# Changing a minibinder against a 2Fe-2S ferredoxin

The target is a 2Fe-2S ferredoxin from Sutterellaceae.

Target sequence: MPFVTILPNEKLCPQGAKIEVKTGEKLAQSLNKAGINLPHACEYNCACATCHVIVKEGFESLGEPSDDEYDQLDNAFGATSESRLACQTVMGDKDITIEIPKNNRNLVNE

Starting binder, 63 residues: PSMEEIKREVGDPEIFEKMRIRFVMRQSFAQGKSPKDIEINEEDFARFVRENYDFFARRFGRQ

Predicted complex (target, then binder):
Amino acid sequence: MPFVTILPNEKLCPQGAKIEVKTGEKLAQSLNKAGINLPHACEYNCACATCHVIVKEGFESLGEPSDDEYDQLDNAFGATSESRLACQTVMGDKDITIEIPKNNRNLVNE
Amino acid sequence: PSMEEIKREVGDPEIFEKMRIRFVMRQSFAQGKSPKDIEINEEDFARFVRENYDFFARRFGRQ
């Protein structure tokens, strides 16, 4: 079973975390089960970027973003080529390491 | 075409960066490599820019 390592985040997991997850599970769901509750202003409907995370390791093992996710990521504050929306990210077979950005602003439109 | 020539043709550095980000992400999944390990093929990127510039410019360009 793959593991997700969460880098320290002052508000959500001050000392970081490492959690065991299931392949095929949405990353946001796995985090919620572990008590790490990302912002979800659009209730995980891919209409905002509040669940933005940066995948520092294992990015390519995840399912590819849909066009809707790509479009929301274009507006995510601080997005890089390693950015994903946790509510849309499906776990693959390999461990990943994520960074939760401190500023997860909701970007409502293009 | 070199990366510098492509950057000049796009003009707006913010649009260039958004296009580069999306291109690198797609290449990462196509090649099964980390985005950090993607070597941009300049001919492929130039083609991506020509095919997608209007979409990005409409969304992020200035009037």
């Amino acid at each position: 079973m793959p593991f997700v390592t969460i880098l320290p985040n002052e508000k959500l997991c001050p000392q970081g975390a490492k959690i065991e997850v299931k392949t095929g599970e949405k990353l946001a769901q796995s985090l919620n089960k572990a008590g790490i509750n990302l912002p979800h202003a659009c209730e995980y409907n891919c209409a905002c970027a509040t669940c933005h995370v940066i995948v520092k390791e294992g990015f390519e093992s995840l399912g590819e973003p849909s066009d809707d996710e790509y479009d929301q990521l274009d507006n995510a504050f601080g997005a890089t080529s390693e950015s994903r929306l946790a509510c849309q990210t499906v776990m693959g077979d390999k461990d990943i390491t994520i960074e939760i950005p401190k500023n997860n602003r909701n970007l409502v439109n293009e | 075409p070199s990366m510098e020539e492509i950057k000049r043709e796009v003009g707006d550095p913010e649009i260039f960066e958004k296009m580069r980000i999306r291109f690198v992400m797609r290449q990462s999944f196509a090649q099964g490599k980390s985005p950090k390990d993607i070597e941009i093929n300049e001919e492929d990127f130039a083609r991506f820019v020509r095919e997608n510039y209007d979409f990005f410019a409409r969304r992020f360009g200035r009037q």

Every structure and outcome here is a computed prediction, with no laboratory measurement behind it.

## R59N/F60D

The first mutant changes neighbours in the binder's third helix. Arg59 forms salt bridges with the target's Asp71 and Asp74, rests against Asp71 and hydrogen-bonds to its backbone, while Phe60 lies against Asp74.

The modelled interface is essentially unchanged. Neither new residue keeps a steady contact, and binder Lys18 trades its backbone hydrogen bond to Asp74 for packing. The contacts don't explain why so much can be lost so cheaply. The starting design remains the reference, the best so far.

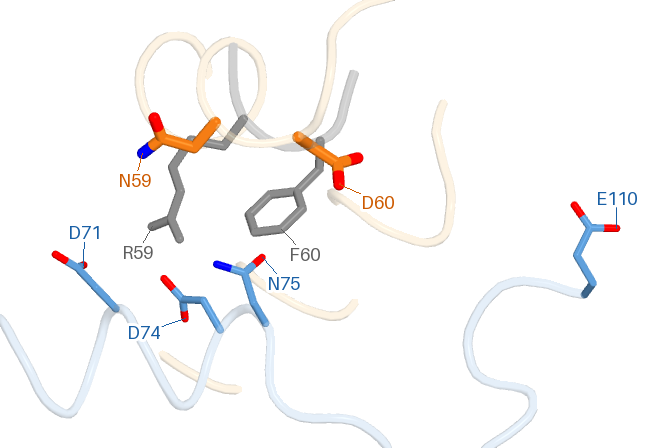
R59N/F60D near target Asp71, Asp74, Asn75 and Glu110, with old side chains gray, new ones orange and target residues blue. Here and below, any dashes link polar atoms that lie close in one sampled model; the text counts only contacts that most of the models share.

## F55Y

Binder Phe55, also in the third helix, only grazes the target's Asp71. With tyrosine here, the modelled interface improves.

Tyr55 hydrogen-bonds to Asp71 and packs against it, and binder Phe60 now reaches target Asn75. The added hydroxyl probably gives the acidic residue a partner that a bare ring cannot offer. This mutant becomes the reference.

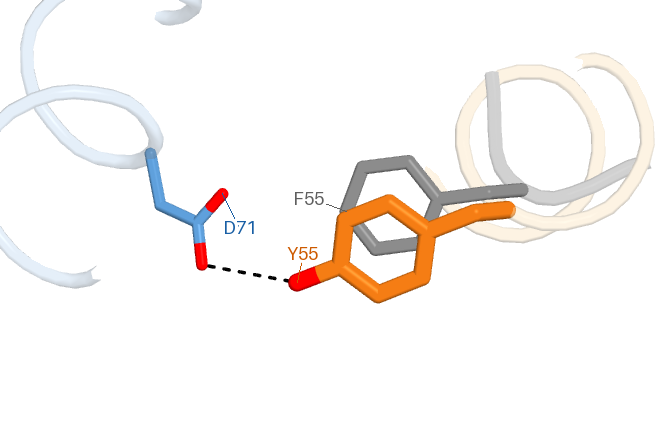
F55Y beside target Asp71.

## M25F/F29Y

Both changes fall in the binder's second helix. Met25 sits against the target's Phe59, Tyr70 and Ser81, and Phe29 covers target Phe59, Glu60 and the loop from Gly63 to Pro65.

The modelled interface deteriorates sharply, and the binder can no longer be placed with confidence. A rigid ring may not fit where flexible methionine did, or the hydroxyl at 29 may crowd the loop. Either could be responsible, and neither is kept.

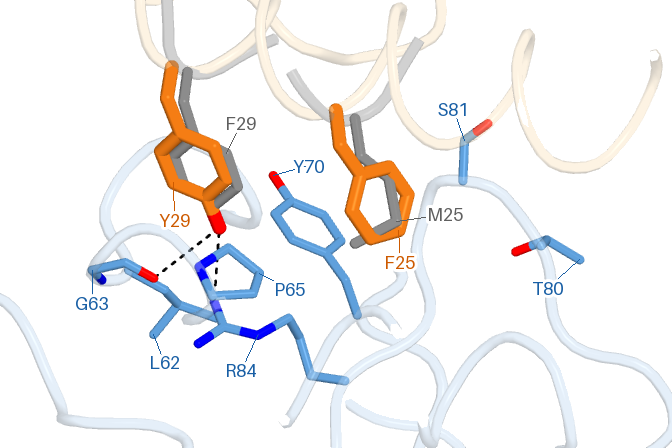
M25F/F29Y among target Leu62, Gly63, Pro65, Tyr70, Thr80, Ser81 and Arg84.

## Y55H

Here histidine replaces binder Tyr55, which packs on and hydrogen-bonds to target Asp71. The modelled interface holds level.

His55 keeps the hydrogen bond without the packing, which suggests that the bond is the more useful part of what tyrosine supplies. The reference keeps Tyr55.

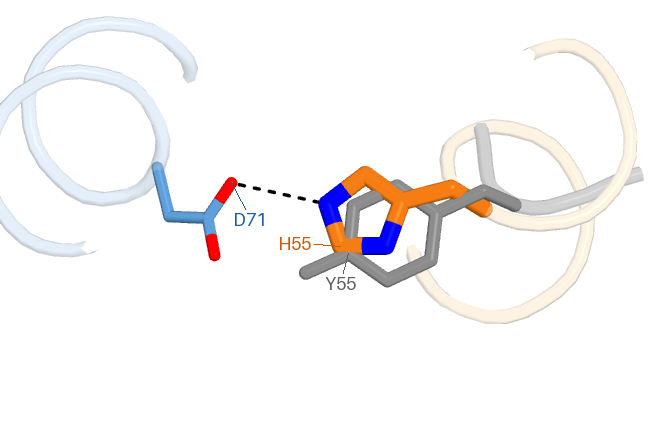
Y55H beside target Asp71.

## V24F

Val24, in the binder's second helix, leans on the target's Ser81. Phenylalanine makes no real difference to the modelled interface.

The ring scarcely meets Ser81. Elsewhere, binder Met25 and Phe56 gain packing on target Leu73 and Asp74 respectively, while binder Arg59 stops packing on Asp71. Position 24 seems to lie at an edge where extra bulk finds little to cover, and valine stays.

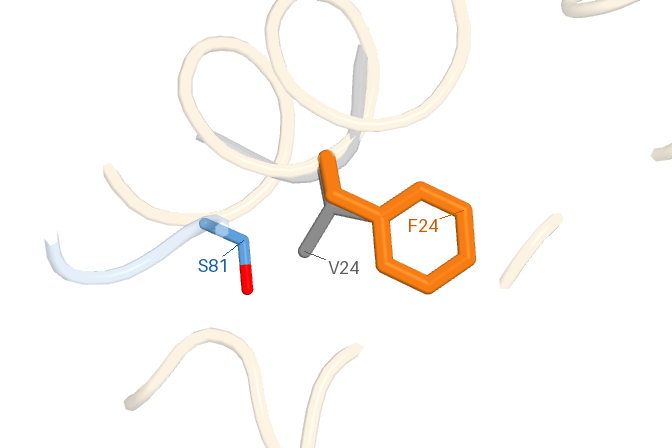
V24F next to target Ser81.

## F29L/R59K

This mutant replaces binder Phe29, spread from target Phe59 to Pro65, and binder Arg59, paired with target Asp71 and Asp74. The modelled interface deteriorates.

Leu29 holds Phe59, Glu60 and Glu64 but misses Gly63 and Pro65. Lys59 retains the salt bridges and backbone hydrogen bond, though not the packing. Binder Ile21 gains a backbone hydrogen bond to target Ser81, but binder Arg22 and Tyr55 lose contacts with Asp71, and binder Arg26 leaves target Tyr70. Both smaller side chains may contribute, and the reference stands.

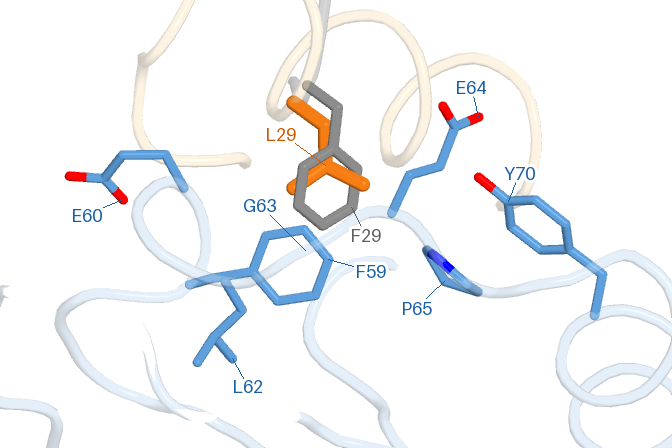
F29L against target Phe59, Glu60, Leu62, Gly63, Glu64, Pro65 and Tyr70.

## V24H/F56H

Histidines replace binder Val24, which contacts target Ser81, and Phe56, a third-helix residue that just brushes target Asp74. The result is a deterioration of the modelled interface.

Each histidine touches much what its predecessor did. Binder Lys18 gains packing on Asp74, and binder Phe60 loses target Asn75. These small shifts don't clearly account for the result or single out either change, and both are dropped.

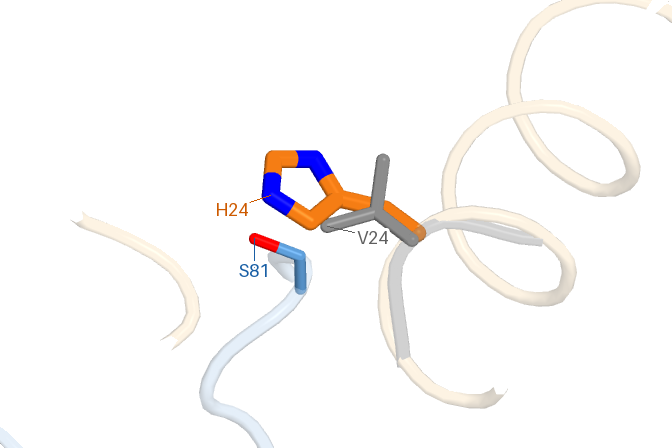
V24H next to target Ser81.

## E43A/Y55F

Glu43, in the binder's third helix, has no lasting contact with the target, whereas binder Tyr55 is hydrogen-bonded to target Asp71. With alanine and phenylalanine in their places, the modelled interface deteriorates.

Ala43 also stays clear of the target. Phe55 hardly reaches Asp71, and binder Phe60 lets go of target Asn75. This mirrors F55Y, so the missing hydroxyl is the likely cause, although E43A is not tested alone. The reference is unchanged.

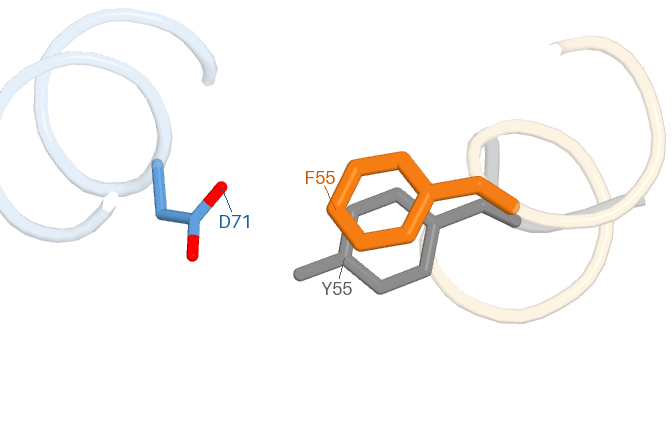
Y55F beside target Asp71.

## F29V/R59E

Valine replaces the binder's Phe29 ring over target Phe59 and the adjoining loop, and glutamate replaces binder Arg59 opposite target Asp71 and Asp74. The modelled interface deteriorates severely.

Val29 reaches only Glu64, Glu59 makes no steady contact, and binder Tyr55 stops packing on Asp71. Valine is probably too short to span its patch, and the aspartates may repel glutamate. Their shares can't be separated, and neither change is kept.

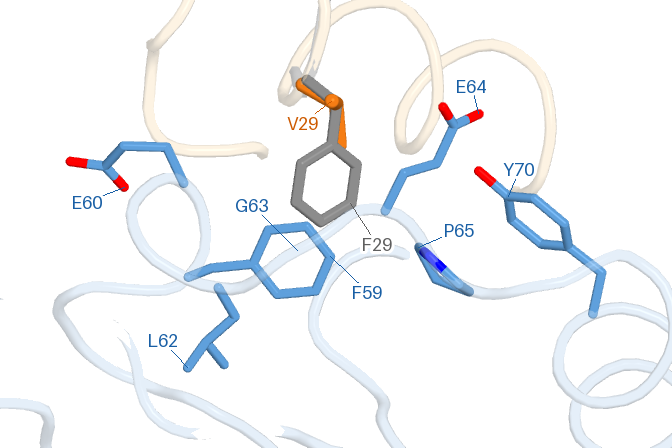
F29V against target Phe59, Glu60, Leu62, Gly63, Glu64, Pro65 and Tyr70.

## R59K

Now lysine alone replaces binder Arg59, the partner of target Asp71 and Asp74. The modelled interface deteriorates, so arginine stays.

The salt bridges and backbone hydrogen bond survive, but the packing on Asp71 goes. Binder Arg26, Tyr55 and Phe60 also lose packing on target Tyr70, Asp71 and Asn75 respectively, while binder Ile21 gains some on target Ser81. Arginine's flat guanidinium group may help seat its neighbours in a way that charge alone cannot. That could be specific to designs with Tyr55, since R59N/F60D was tolerated before it arrived.

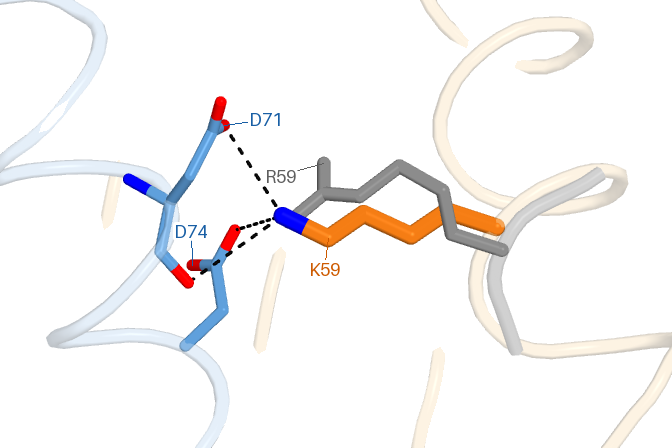
R59K facing target Asp71 and Asp74.

## P35D/R59V

Pro35, in the loop after the binder's second helix, nestles against target Phe59, Ser81 and Glu82. This mutant makes it aspartate and puts valine in place of binder Arg59, opposite the target's aspartates.

There is a large deterioration in the modelled interface, and no reliable binding arrangement emerges. Asp35 would bring negative charge close to Glu82 and could loosen the loop, while valine cannot form salt bridges. Either may be to blame, and both are discarded.

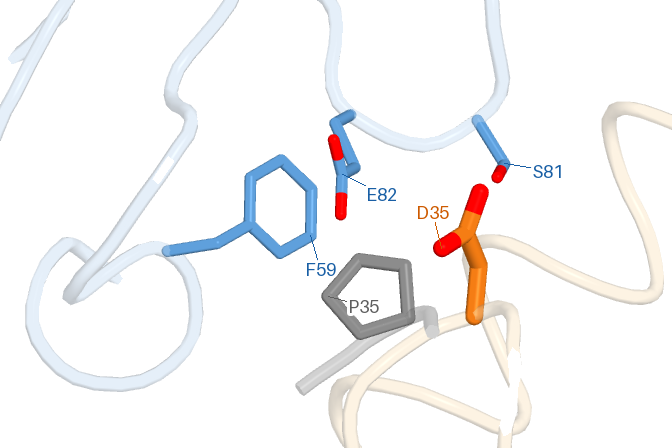
P35D near target Phe59, Ser81 and Glu82.

## R22Y/R26A

Arg22 and Arg26 lie a turn apart in the binder's second helix, both against target Tyr70. Arg22 also forms salt bridges with target Asp71 and Asp74.

The modelled interface deteriorates drastically, leaving the binder's position uncertain. Plausibly this acidic surface needs the positive charge, or Tyr70 needs the cover of long side chains, but the pair can't tell us which arginine matters more. The reference keeps both.

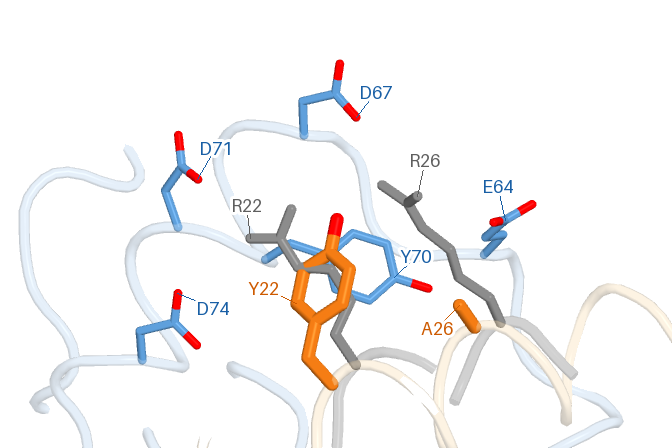
R22Y/R26A opposite target Glu64, Asp67, Tyr70, Asp71 and Asp74.

## E42P/F56Y

Binder Glu42, early in the third helix, makes no steady target contact, and binder Phe56 only skims target Asp74. With proline and tyrosine, the modelled interface improves.

Tyr56 hydrogen-bonds to Asp74 and packs on it, echoing binder Tyr55 at target Asp71, and binder Met25 gains target Leu73. Pro42 stays off the target but might steady the start of its helix. The hydroxyl is an attractive explanation, though neither change is isolated. Both enter the reference.

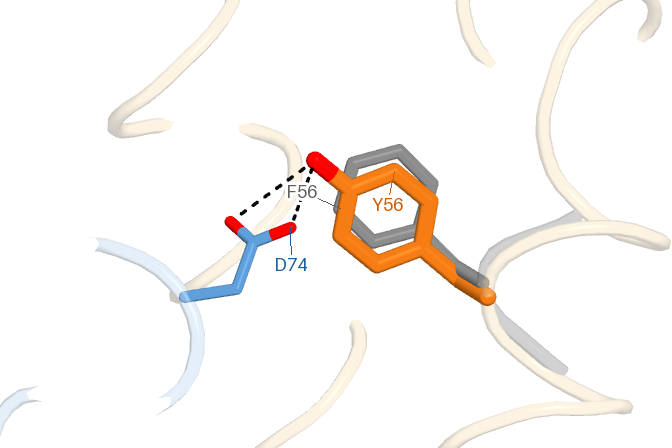
F56Y beside target Asp74.

## A57V/R62P

Neither Ala57, in the binder's third helix, nor Arg62, in its tail, is in steady contact with the target. The modelled interface improves with this pair of changes.

Val57 and Pro62 make no steady contact either, so the contacts offer no explanation. An effect on the shape or stiffness of the binder's end is conceivable. This mutant becomes the reference.

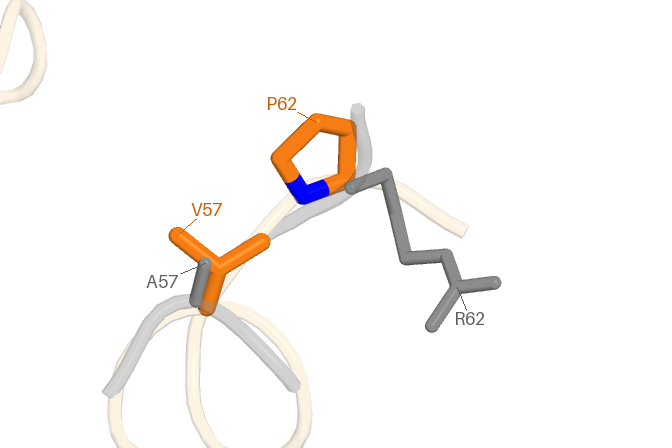
A57V/R62P, with no target residue close enough to be drawn.

## F29I

Isoleucine replaces binder Phe29, which lies across target Phe59, Glu60, Gly63, Glu64 and Pro65. On this single change, the modelled interface deteriorates.

Ile29 retains only Phe59 and Glu64. Like leucine and valine, it covers less of the patch, so the site appears to need a broad, flat ring and not merely a hydrophobic side chain. Phenylalanine stays.

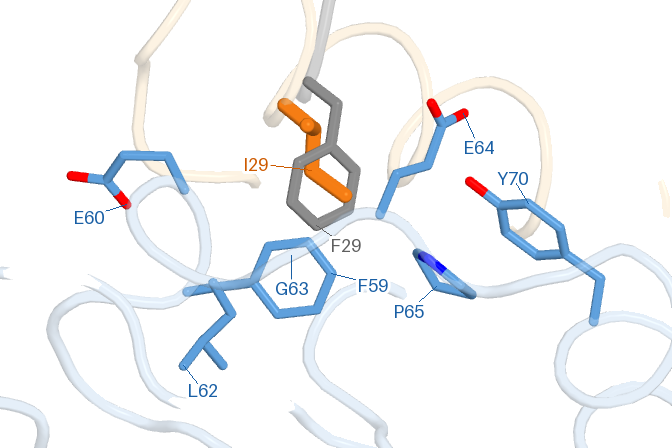
F29I against target Phe59, Glu60, Leu62, Gly63, Glu64, Pro65 and Tyr70.

## R26K/R59K

Lysines replace binder Arg26, on target Tyr70, and binder Arg59, which now both packs on and pairs with target Asp71 and Asp74. The modelled interface deteriorates greatly.

Lys26 still rests on Tyr70, but Lys59 has no steady contact, and binder Tyr55 loses its packing on Asp71. Again, preserving charge seems insufficient. The drop exceeds that for R59K alone, but the reference has changed since, so the difference can't be pinned on R26K. Neither change is kept.

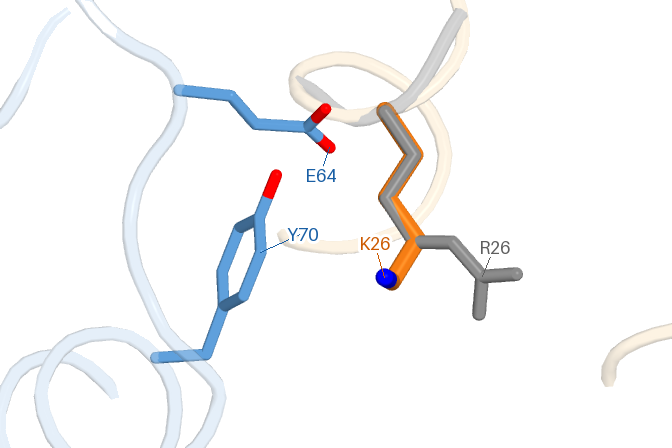
R26K near target Glu64 and Tyr70.

## The final design

The best design carries E42P/F55Y/F56Y/A57V/R62P. Its modelled interface is confidently predicted and greatly improved over the start.

Final sequence: PSMEEIKREVGDPEIFEKMRIRFVMRQSFAQGKSPKDIEINPEDFARFVRENYDYYVRRFGPQ

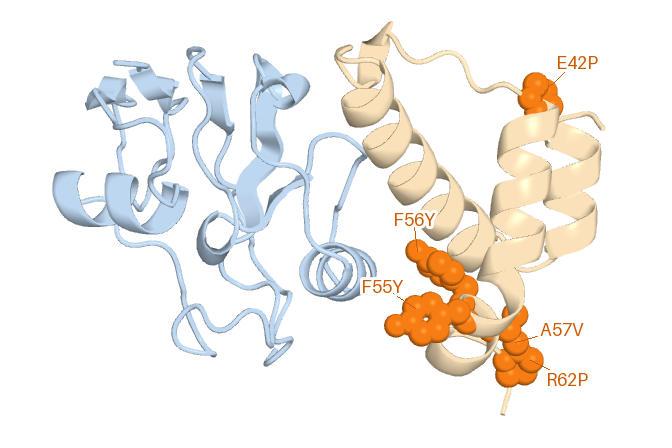
The final complex, with the target pale blue, the binder pale orange and side chains that differ from the start as orange spheres.

## What this target wants

The predictions favor close-fitting nonpolar side chains over the target's Phe59 and its surroundings. Binder position 29 does best with phenylalanine, which reaches along the loop to target Pro65. Binder Met25 and Pro35 complete this patch, though each was changed only as part of a pair.

At the target's acidic Asp71 and Asp74, the predictions favor binder arginines at 22 and 59, with Arg26 on neighbouring target Tyr70, and hydrogen-bonding rings at 55 and 56. Tyrosine or histidine serves at 55. The case for tyrosine at 56 rests on a paired change, as does that for the off-interface Pro42, Val57 and Pro62.

The changes to avoid are smaller aliphatic residues at binder position 29, loss of the hydrogen bond at 55, and lysine for arginine at 59. M25F/F29Y, F29V/R59E, P35D/R59V, R22Y/R26A and R26K/R59K are strongly disfavored as pairs, and extra bulk at 24 brings no predicted benefit.